Interviewer: The target is prefoldin subunit 1 from Eucestoda: MSEKGMDPDIQKAVIELKNKTTQANQQIGFLNAQINALNTQIRRSELVTEQVKELPDGTNTYSSVGRMFIQKSVSEIISDLADQRKECQHNVESLQAKLDYVNKGLQEAQQGLRDLISLKQQKM

The starting minibinder is: SLNLSGRRQIVILFRNGGGPIPPLNALSVEDDPDDPDYLIVIYTDADGRTRTRRIPKDEIDVIIEQ

Structure prediction before any mutation:
């Protein structure tokens, strides 16, 4: 049973699927963490924008750049925040596409193993 | 470097995105002379007492002088 019970092609495919599943789960976890961090940044940027929008034109406002604070107009701060959100959203979309690709690849590998088993059974 | 003080309201908006961050009513905001990553902020707490607080610059998003 242990050394004679499984077709060698099926045995190799099972091992490969197990390895692929482990790697996919690790990558999915990493991608989800990155997506969550970016969505948090987007939400924070939205909250700051809503507070700054209420300020009169000509308000003295300063934005953080590294260890410095630089005077910027209210409209400049709002524009910069919008640009930051746009970049974060593009990154989220890219990461979501990678997540979908990883999941689909795993589904296809699982189906490939099922198809191989069916093929070997038909030839018997 | 940042050095704000006077009769105008100084409001600090923090990067923390857990909701609207309440304004901090600051009397002055200056660079920490001992650590360039920090600001020294003198402010009035909820009880009306003057307090000094050392705030990391990376926690701050916008400073408003009204």
């Amino acid at each position: 049973m242990s050394e004679k019970g499984m077709d060698p092609d099926i045995q190799k495919a099972v091992i490969e699927l197990k390895n692929k599943t482990t790697q996919a789960n690790q990558q999915i976890g990493f991608l989800n963490a990155q997506i969550n961090a970016l969505n948090t940044q987007i939400r924070r940027s939205e909250l700051v924008t809503e507070q700054v929008k209420e300020l009169p034109d000509g308000t003295n406002t300063y934005s953080s750049v590294g260890r410095m604070f630089i005077q910027k107009s209210v409209s400049e701060i709002i524009s910069d925040l919008a640009d930051q959100r746009k970049e974060c959203q593009h990154n989220v979309e890219s990461l979501q596409a990678k997540l979908d690709y990883v999941n689909k690849g795993l589904q296809e590998a699982q189906q490939g193993l099922r198809d191989l088993i069916s093929l070997k059974q038909q030839k018997m | 470097s940042l050095n704000l003080s006077g009769r105008r309201q100084i409001v600090i908006l923090f990067r923390n995105g857990g909701g609207p961050i309440p304004p901090l009513n600051a009397l002055s905001v200056e660079d920490d002379p001992d650590d360039p990553d920090y600001l020294i902020v003198i402010y009035t707490d909820a009880d009306g007492r003057t307090r000094t607080r050392r705030i990391p610059k990376d926690e701050i998003d916008v400073i408003i002088e009204q």

Designer: Every structure and binding outcome here comes from computation, with no experimental measurement behind it.

Interviewer: The first mutant has L2S and E65M. Binder L2 rests on target Y62 and F69, and binder E65 hydrogen-bonds to target N60. Do these changes reduce affinity?

Designer: Yes, predicted affinity falls. S2 makes no lasting contact, while M65 keeps only the backbone bond to N60 and leans on Y62. Serine is probably too small and polar for that aromatic patch. The starting design remains the current lead.

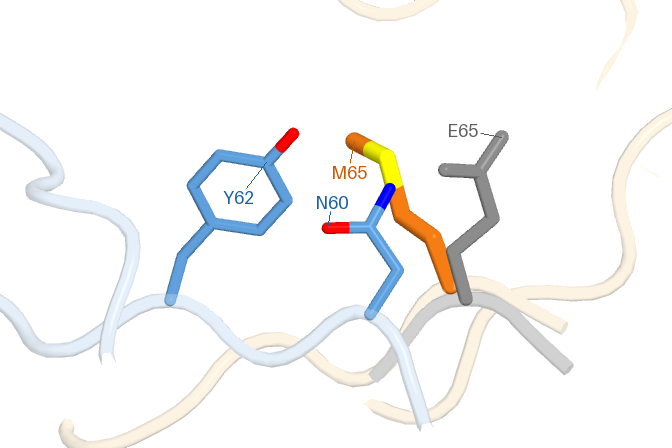
E65M beside target N60 and Y62, with the old side chain gray, the new one orange and target residues blue. These views use one predicted model apiece and draw its polar contacts as dashes; some don't hold up in repeat predictions, and the text doesn't count them.

Interviewer: Next come L2I, I64L and E65Q. Binder I64, in strand 5, sits against target L55 and T61. Stronger or weaker?

Designer: Much weaker, by prediction. No reliable bound arrangement emerges, so contacts cannot say why. Each change looks conservative, but together they alter several interface positions at once.

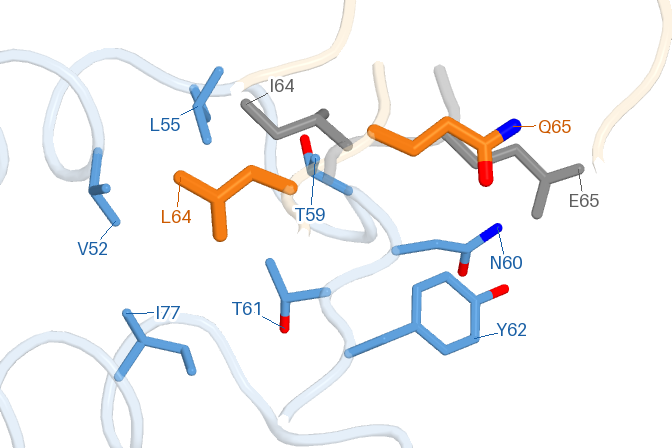
I64L and E65Q with target residues including L55, N60, T61 and Y62.

Interviewer: Consider L4V, L13F and F14L. Binder L4 touches target Y62, L13 in strand 1 touches target Q51, and F14 has no regular partner. Worth it?

Designer: Probably not; binding is predicted to fall. F13 adds target V48 and L14 grazes target R44, but V4 loses Y62. Valine may be too short to reach the ring.

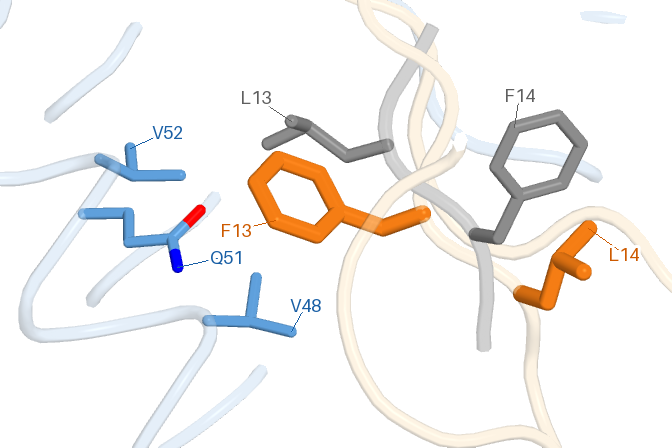
L13F and F14L near target V48, Q51 and V52.

Interviewer: What about G19L, D37E and I64N? Binder G19 has no stable contact, loop residue D37 forms a salt bridge with target R67, and I64 meets L55 and T61. Is an increase in affinity expected?

Designer: No, a decrease is expected. L19 finds no partner, E37 keeps the bridge, and N64 still touches L55 while hydrogen-bonding to target T59, T61 and the N60 backbone. Binder P36 loses R67. The new bonds may not repay the cost of taking a polar group out of water.

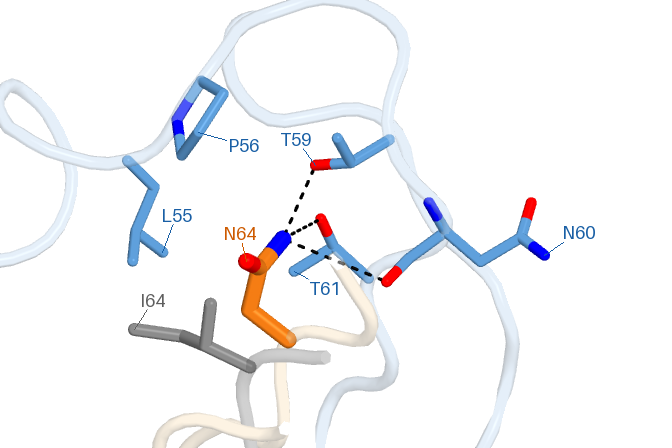
I64N among target L55, P56, T59, N60 and T61.

Interviewer: Now L13F with G17P. Binder L13 touches Q51, and G17, in a loop, brushes target R44 and L47. Does this mutant outperform the current lead?

Designer: It probably underperforms, though that prediction is uncertain. F13 again reaches V48 as well as Q51, P17 has no lasting contact, and binder F14 gains a backbone bond to R44. These contacts offer no clear explanation.

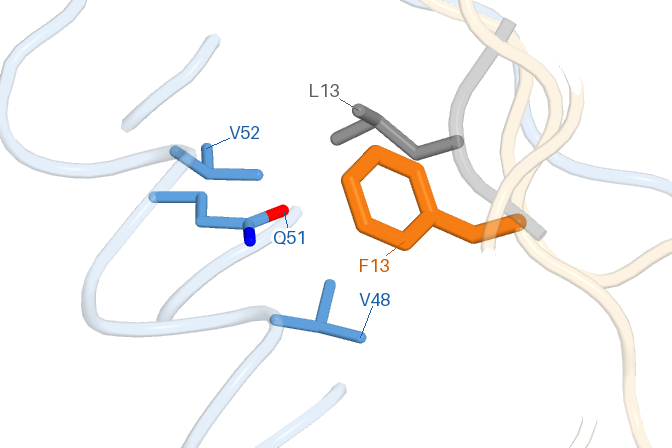
L13F beside target V48, Q51 and V52.

Interviewer: Rate L2Y, L4I and P20W. The binder's two leucines share target Y62, L2 also covers F69, and P20 just grazes Q51.

Designer: Most likely harmful to predicted binding. Y2 keeps both aromatic partners, but I4 loses Y62. W20 spreads over target V48, Q51 and V52, while binder L13 loses Q51, so the tryptophan may simply displace an existing contact.

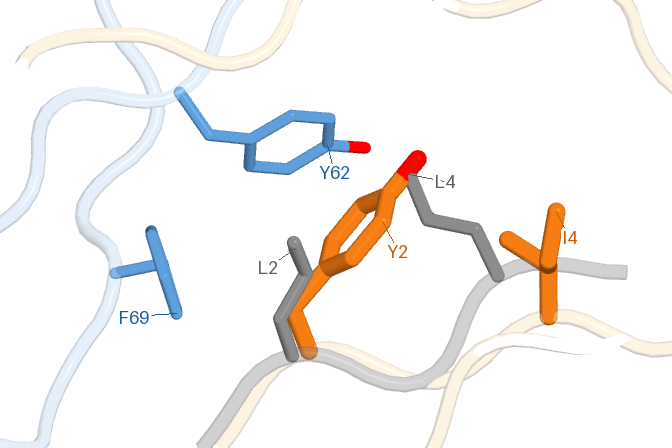
L2Y and L4I with target Y62 and F69.

Interviewer: Take D61A alone. Binder D61, in strand 5, makes a backbone hydrogen bond with target S64. Does the change reduce affinity?

Designer: No, it raises predicted affinity greatly, and this mutant becomes the current lead. The S64 bond goes, but A61 nestles against target V48, and binder V62 gains target T61. A small nonpolar group likely suits that valine far better than a carboxylate, which is costly to bury.

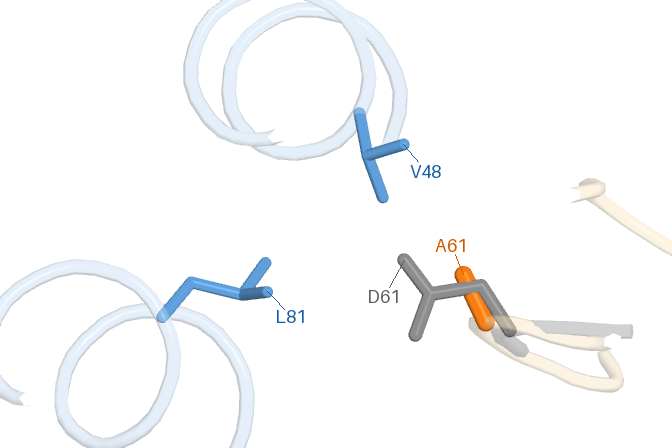
D61A with target V48 and L81.

Interviewer: On that background, take L2I and L4K, replacing the binder leucines that meet target Y62. Stronger or weaker?

Designer: Weaker, in the prediction. Neither new residue holds onto the target, and binder E65 loses a hydrogen bond to N60. Isoleucine branches close to the backbone and lysine is charged, so perhaps neither lies on the aromatic patch as leucine does.

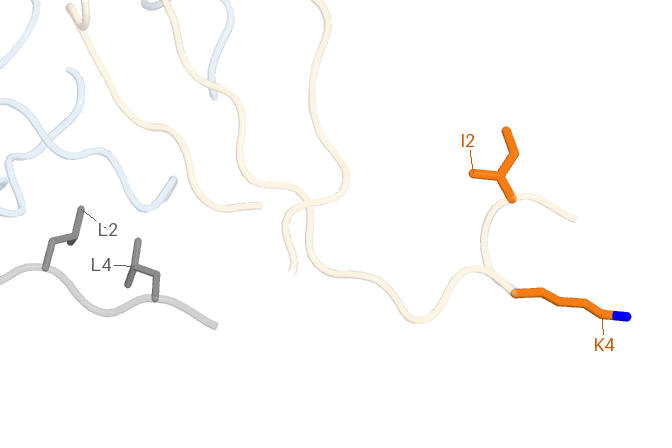
L2I and L4K, with the old binder laid onto the new pose and no target residue close enough to draw.

Interviewer: How about D37Q, at the binder's salt bridge to target R67? Worth it?

Designer: Probably not, as a drop in binding is predicted. Q37 only skims R67, and binder L4 slips off Y62. With just one change, this suggests that the negative charge facing the arginine matters.

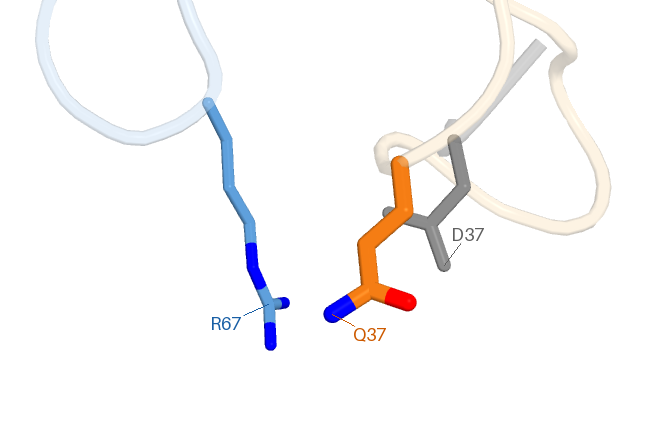
D37Q beside target R67.

Interviewer: Binder K57, in a loop, hydrogen-bonds to the backbone of target R67 and lies against R67 and F69. Is K57L expected to increase affinity?

Designer: No, a large decrease is expected. L57 keeps only F69, while binder P36 loses R67 and L39 loses F69. Lysine apparently does two jobs, packing with its carbon chain and bonding with its amine, and leucine can do only the first.

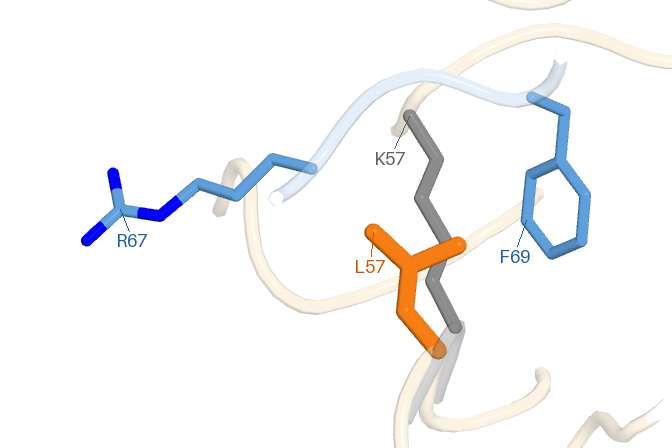
K57L with target R67 and F69.

Interviewer: Next are F14I and I64M. Binder F14 lightly touches target V48, and I64 rests on L55 and T61. Is it fair to say this beats the current lead?

Designer: No, it is predicted to underperform badly. I14 has no regular contact and M64 keeps both partners, which hardly accounts for so large a drop. F14 may support the binder's fold, or isoleucine's shape may matter at 64.

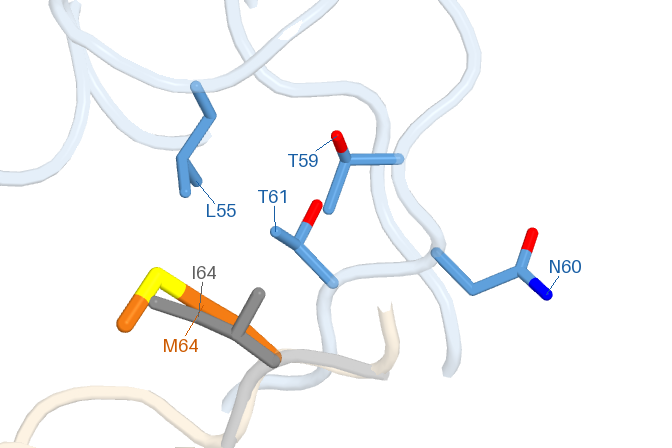
I64M near target L55, T59, N60 and T61.

Interviewer: Rate L2F with V11T. Binder L2 lies on target Y62 and F69, while V11, in strand 1, has no consistent target contact.

Designer: Beneficial, most likely: predicted binding improves, and this becomes the current lead. F2 keeps both partners, and T11 stays clear of the target. A ring against two rings is a plausible reason, though neither change is tested alone.

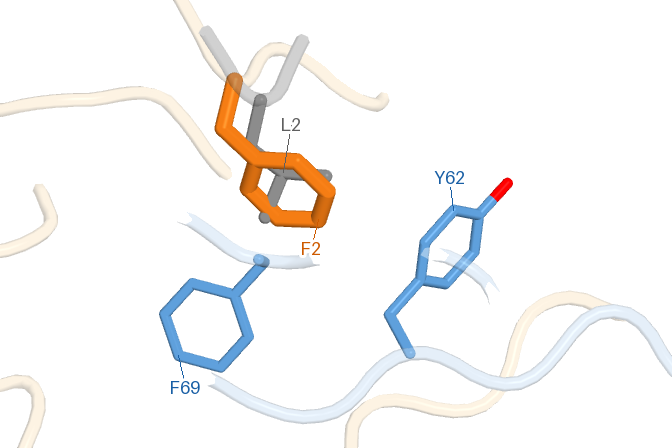
L2F against target Y62 and F69.

Interviewer: In the current lead, binder loop residue R15 hydrogen-bonds to target S64. Does R15P reduce affinity?

Designer: Yes, it lowers predicted affinity. P15 touches target R44 instead. Proline cannot donate a hydrogen bond and restricts the backbone, and either could explain the loss.

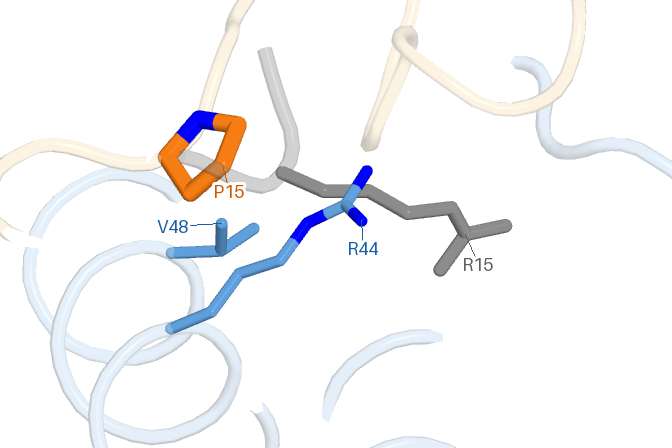
R15P near target R44 and V48, with the old binder laid onto the new pose.

Interviewer: Now F2T, D37E and I63V. Binder F2 and I63 both contact target Y62 and F69, I63 also pairs with the Y62 backbone, and D37 bridges to R67. Stronger or weaker?

Designer: Far weaker, as modelled. V63 retains its contacts, but T2 and E37 both lose hold of the target, and binder V62 leaves target I77. Giving up aromatic packing and the salt bridge together is the likely cost.

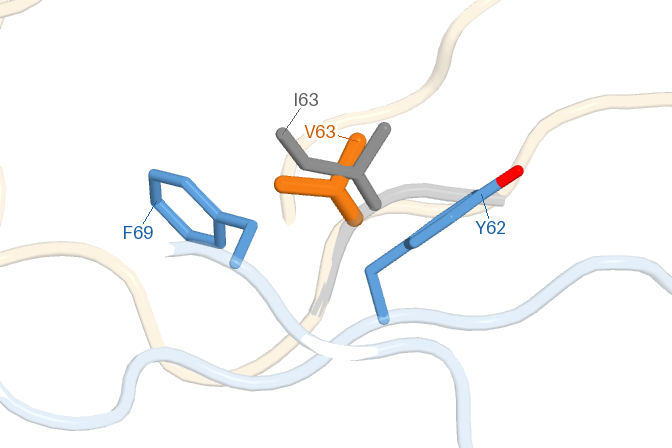
I63V with target Y62 and F69.

Interviewer: Binder D58 sits in a loop with no lasting target contact. Is D58S worth it?

Designer: Not for binding; essentially no change is expected, so the current lead stays. S58 finds no partner either, which fits a position that contributes little to the interface.

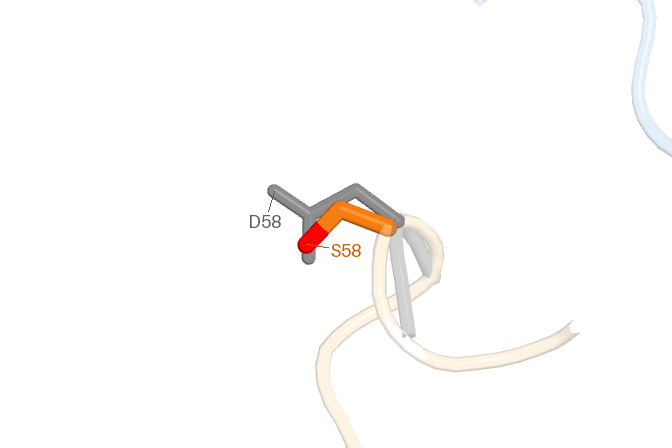
D58S, with no target residue close enough to draw.

Interviewer: Take N16G and D37E. Binder N16 has no stable partner, and D37 pairs with target R67. Should affinity increase?

Designer: No, a steep decrease is expected. G16 brushes R44, E37 touches R67 without a salt bridge, and binder E65 loses a bond to N60. Glutamate kept the bridge in one earlier mutant, so its extra length may make the pairing unreliable. Glycine could also loosen its loop.

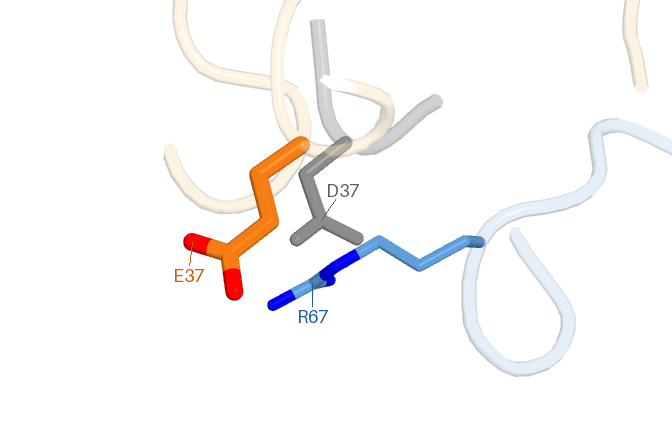
D37E beside target R67.

Interviewer: Consider L13S, D37M and E65K. Binder L13 touches target Q51, D37 bridges to R67, and E65 now hydrogen-bonds to N60 and Y62. Does this outperform the current lead?

Designer: No, it underperforms in the prediction. S13 hydrogen-bonds to Q51, M37 merely lies against R67, and K65 keeps only the backbone bond to N60. Removing both acidic side chains probably costs more than the serine returns.

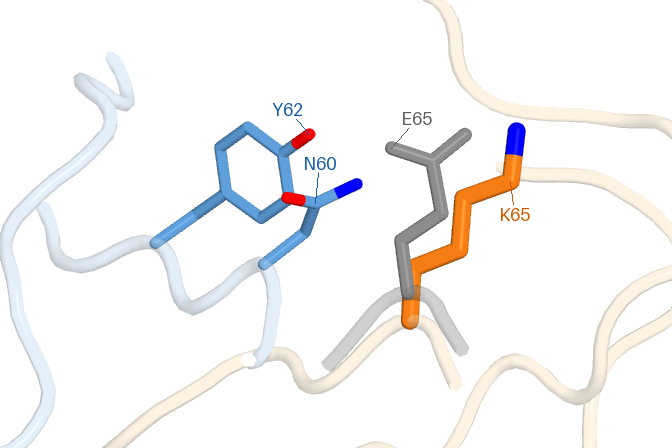
E65K with target N60 and Y62.

Interviewer: Rate R8K, at a binder loop position that just grazes target N60.

Designer: Most likely neutral for predicted binding, and the current lead stands. K8 keeps the positive charge and the same faint contact, so the target probably sees little difference.

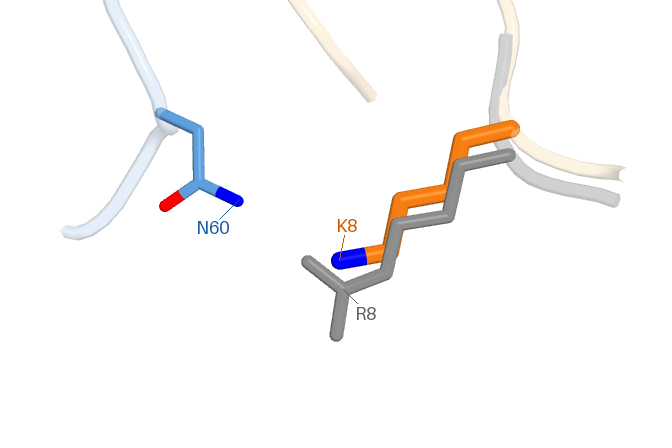
R8K near target N60.

Interviewer: Next are G17P, P22E and E59H, all at binder loop positions without a regular target contact. Do they reduce affinity?

Designer: No, they raise predicted affinity, making this the current lead. E22 and H59 stay off the target, but binder P17 and N16 meet target Q41, I21 touches R44, and the P20 backbone bonds to R44. The loop may settle better along that helix. No one change can take the credit, and G17P appeared earlier in a mutant that probably lost ground.

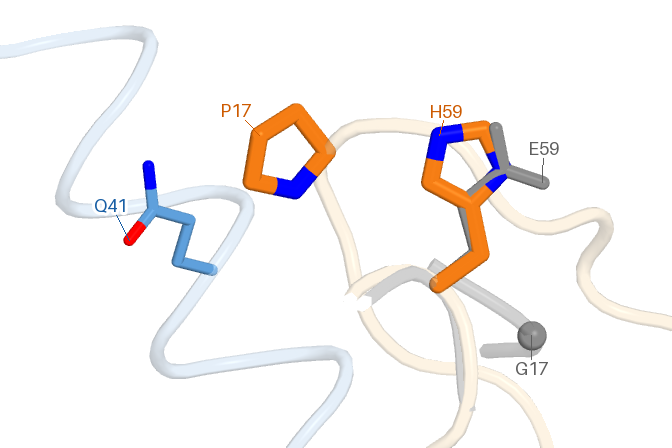
G17P and E59H with target Q41, the old binder laid onto the new pose.

Interviewer: Which design is best overall?

Designer: That one, carrying L2F, V11T, G17P, P22E, E59H and D61A. It is predicted to bind far better than the start, with a confidently modelled interface: SFNLSGRRQITILFRNPGGPIEPLNALSVEDDPDDPDYLIVIYTDADGRTRTRRIPKDHIAVIIEQ

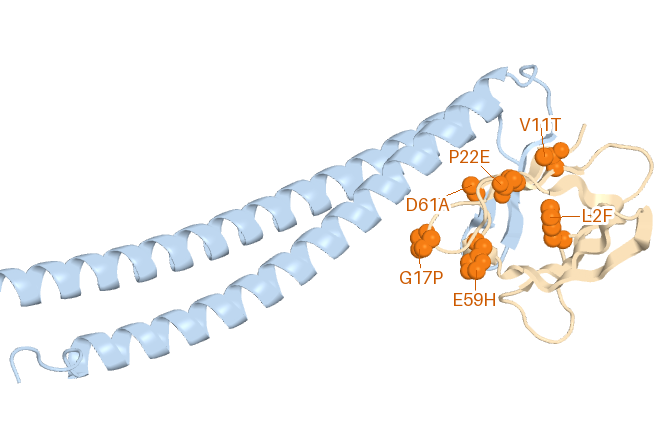
The final complex, with the target pale blue, the binder pale orange and side chains that differ from the start as orange spheres.

Interviewer: What does this target want from a binder?

Designer: The predictions favor a strand that pairs with the backbone of target N60 and Y62, through binder E65 and I63. Along it, they favor a small nonpolar residue at 61 facing target V48, the clearest single gain, and hydrophobic V62 and I64 against target V52, I77, L55 and T61. Target Y62 and F69 suit a nonpolar cover from binder F2, L4, L39, I60 and I63. Target R67 is best met by aspartate at 37 and lysine at 57, while the loop following binder F14 lies along target Q41 and R44.

They disfavor a carboxylate at binder position 61, proline at 15, and loss of the charged side chains at 37 or 57. Small or beta-branched residues at 2 and 4, and replacements for I64 or E65, also look risky, although those appear only alongside other changes.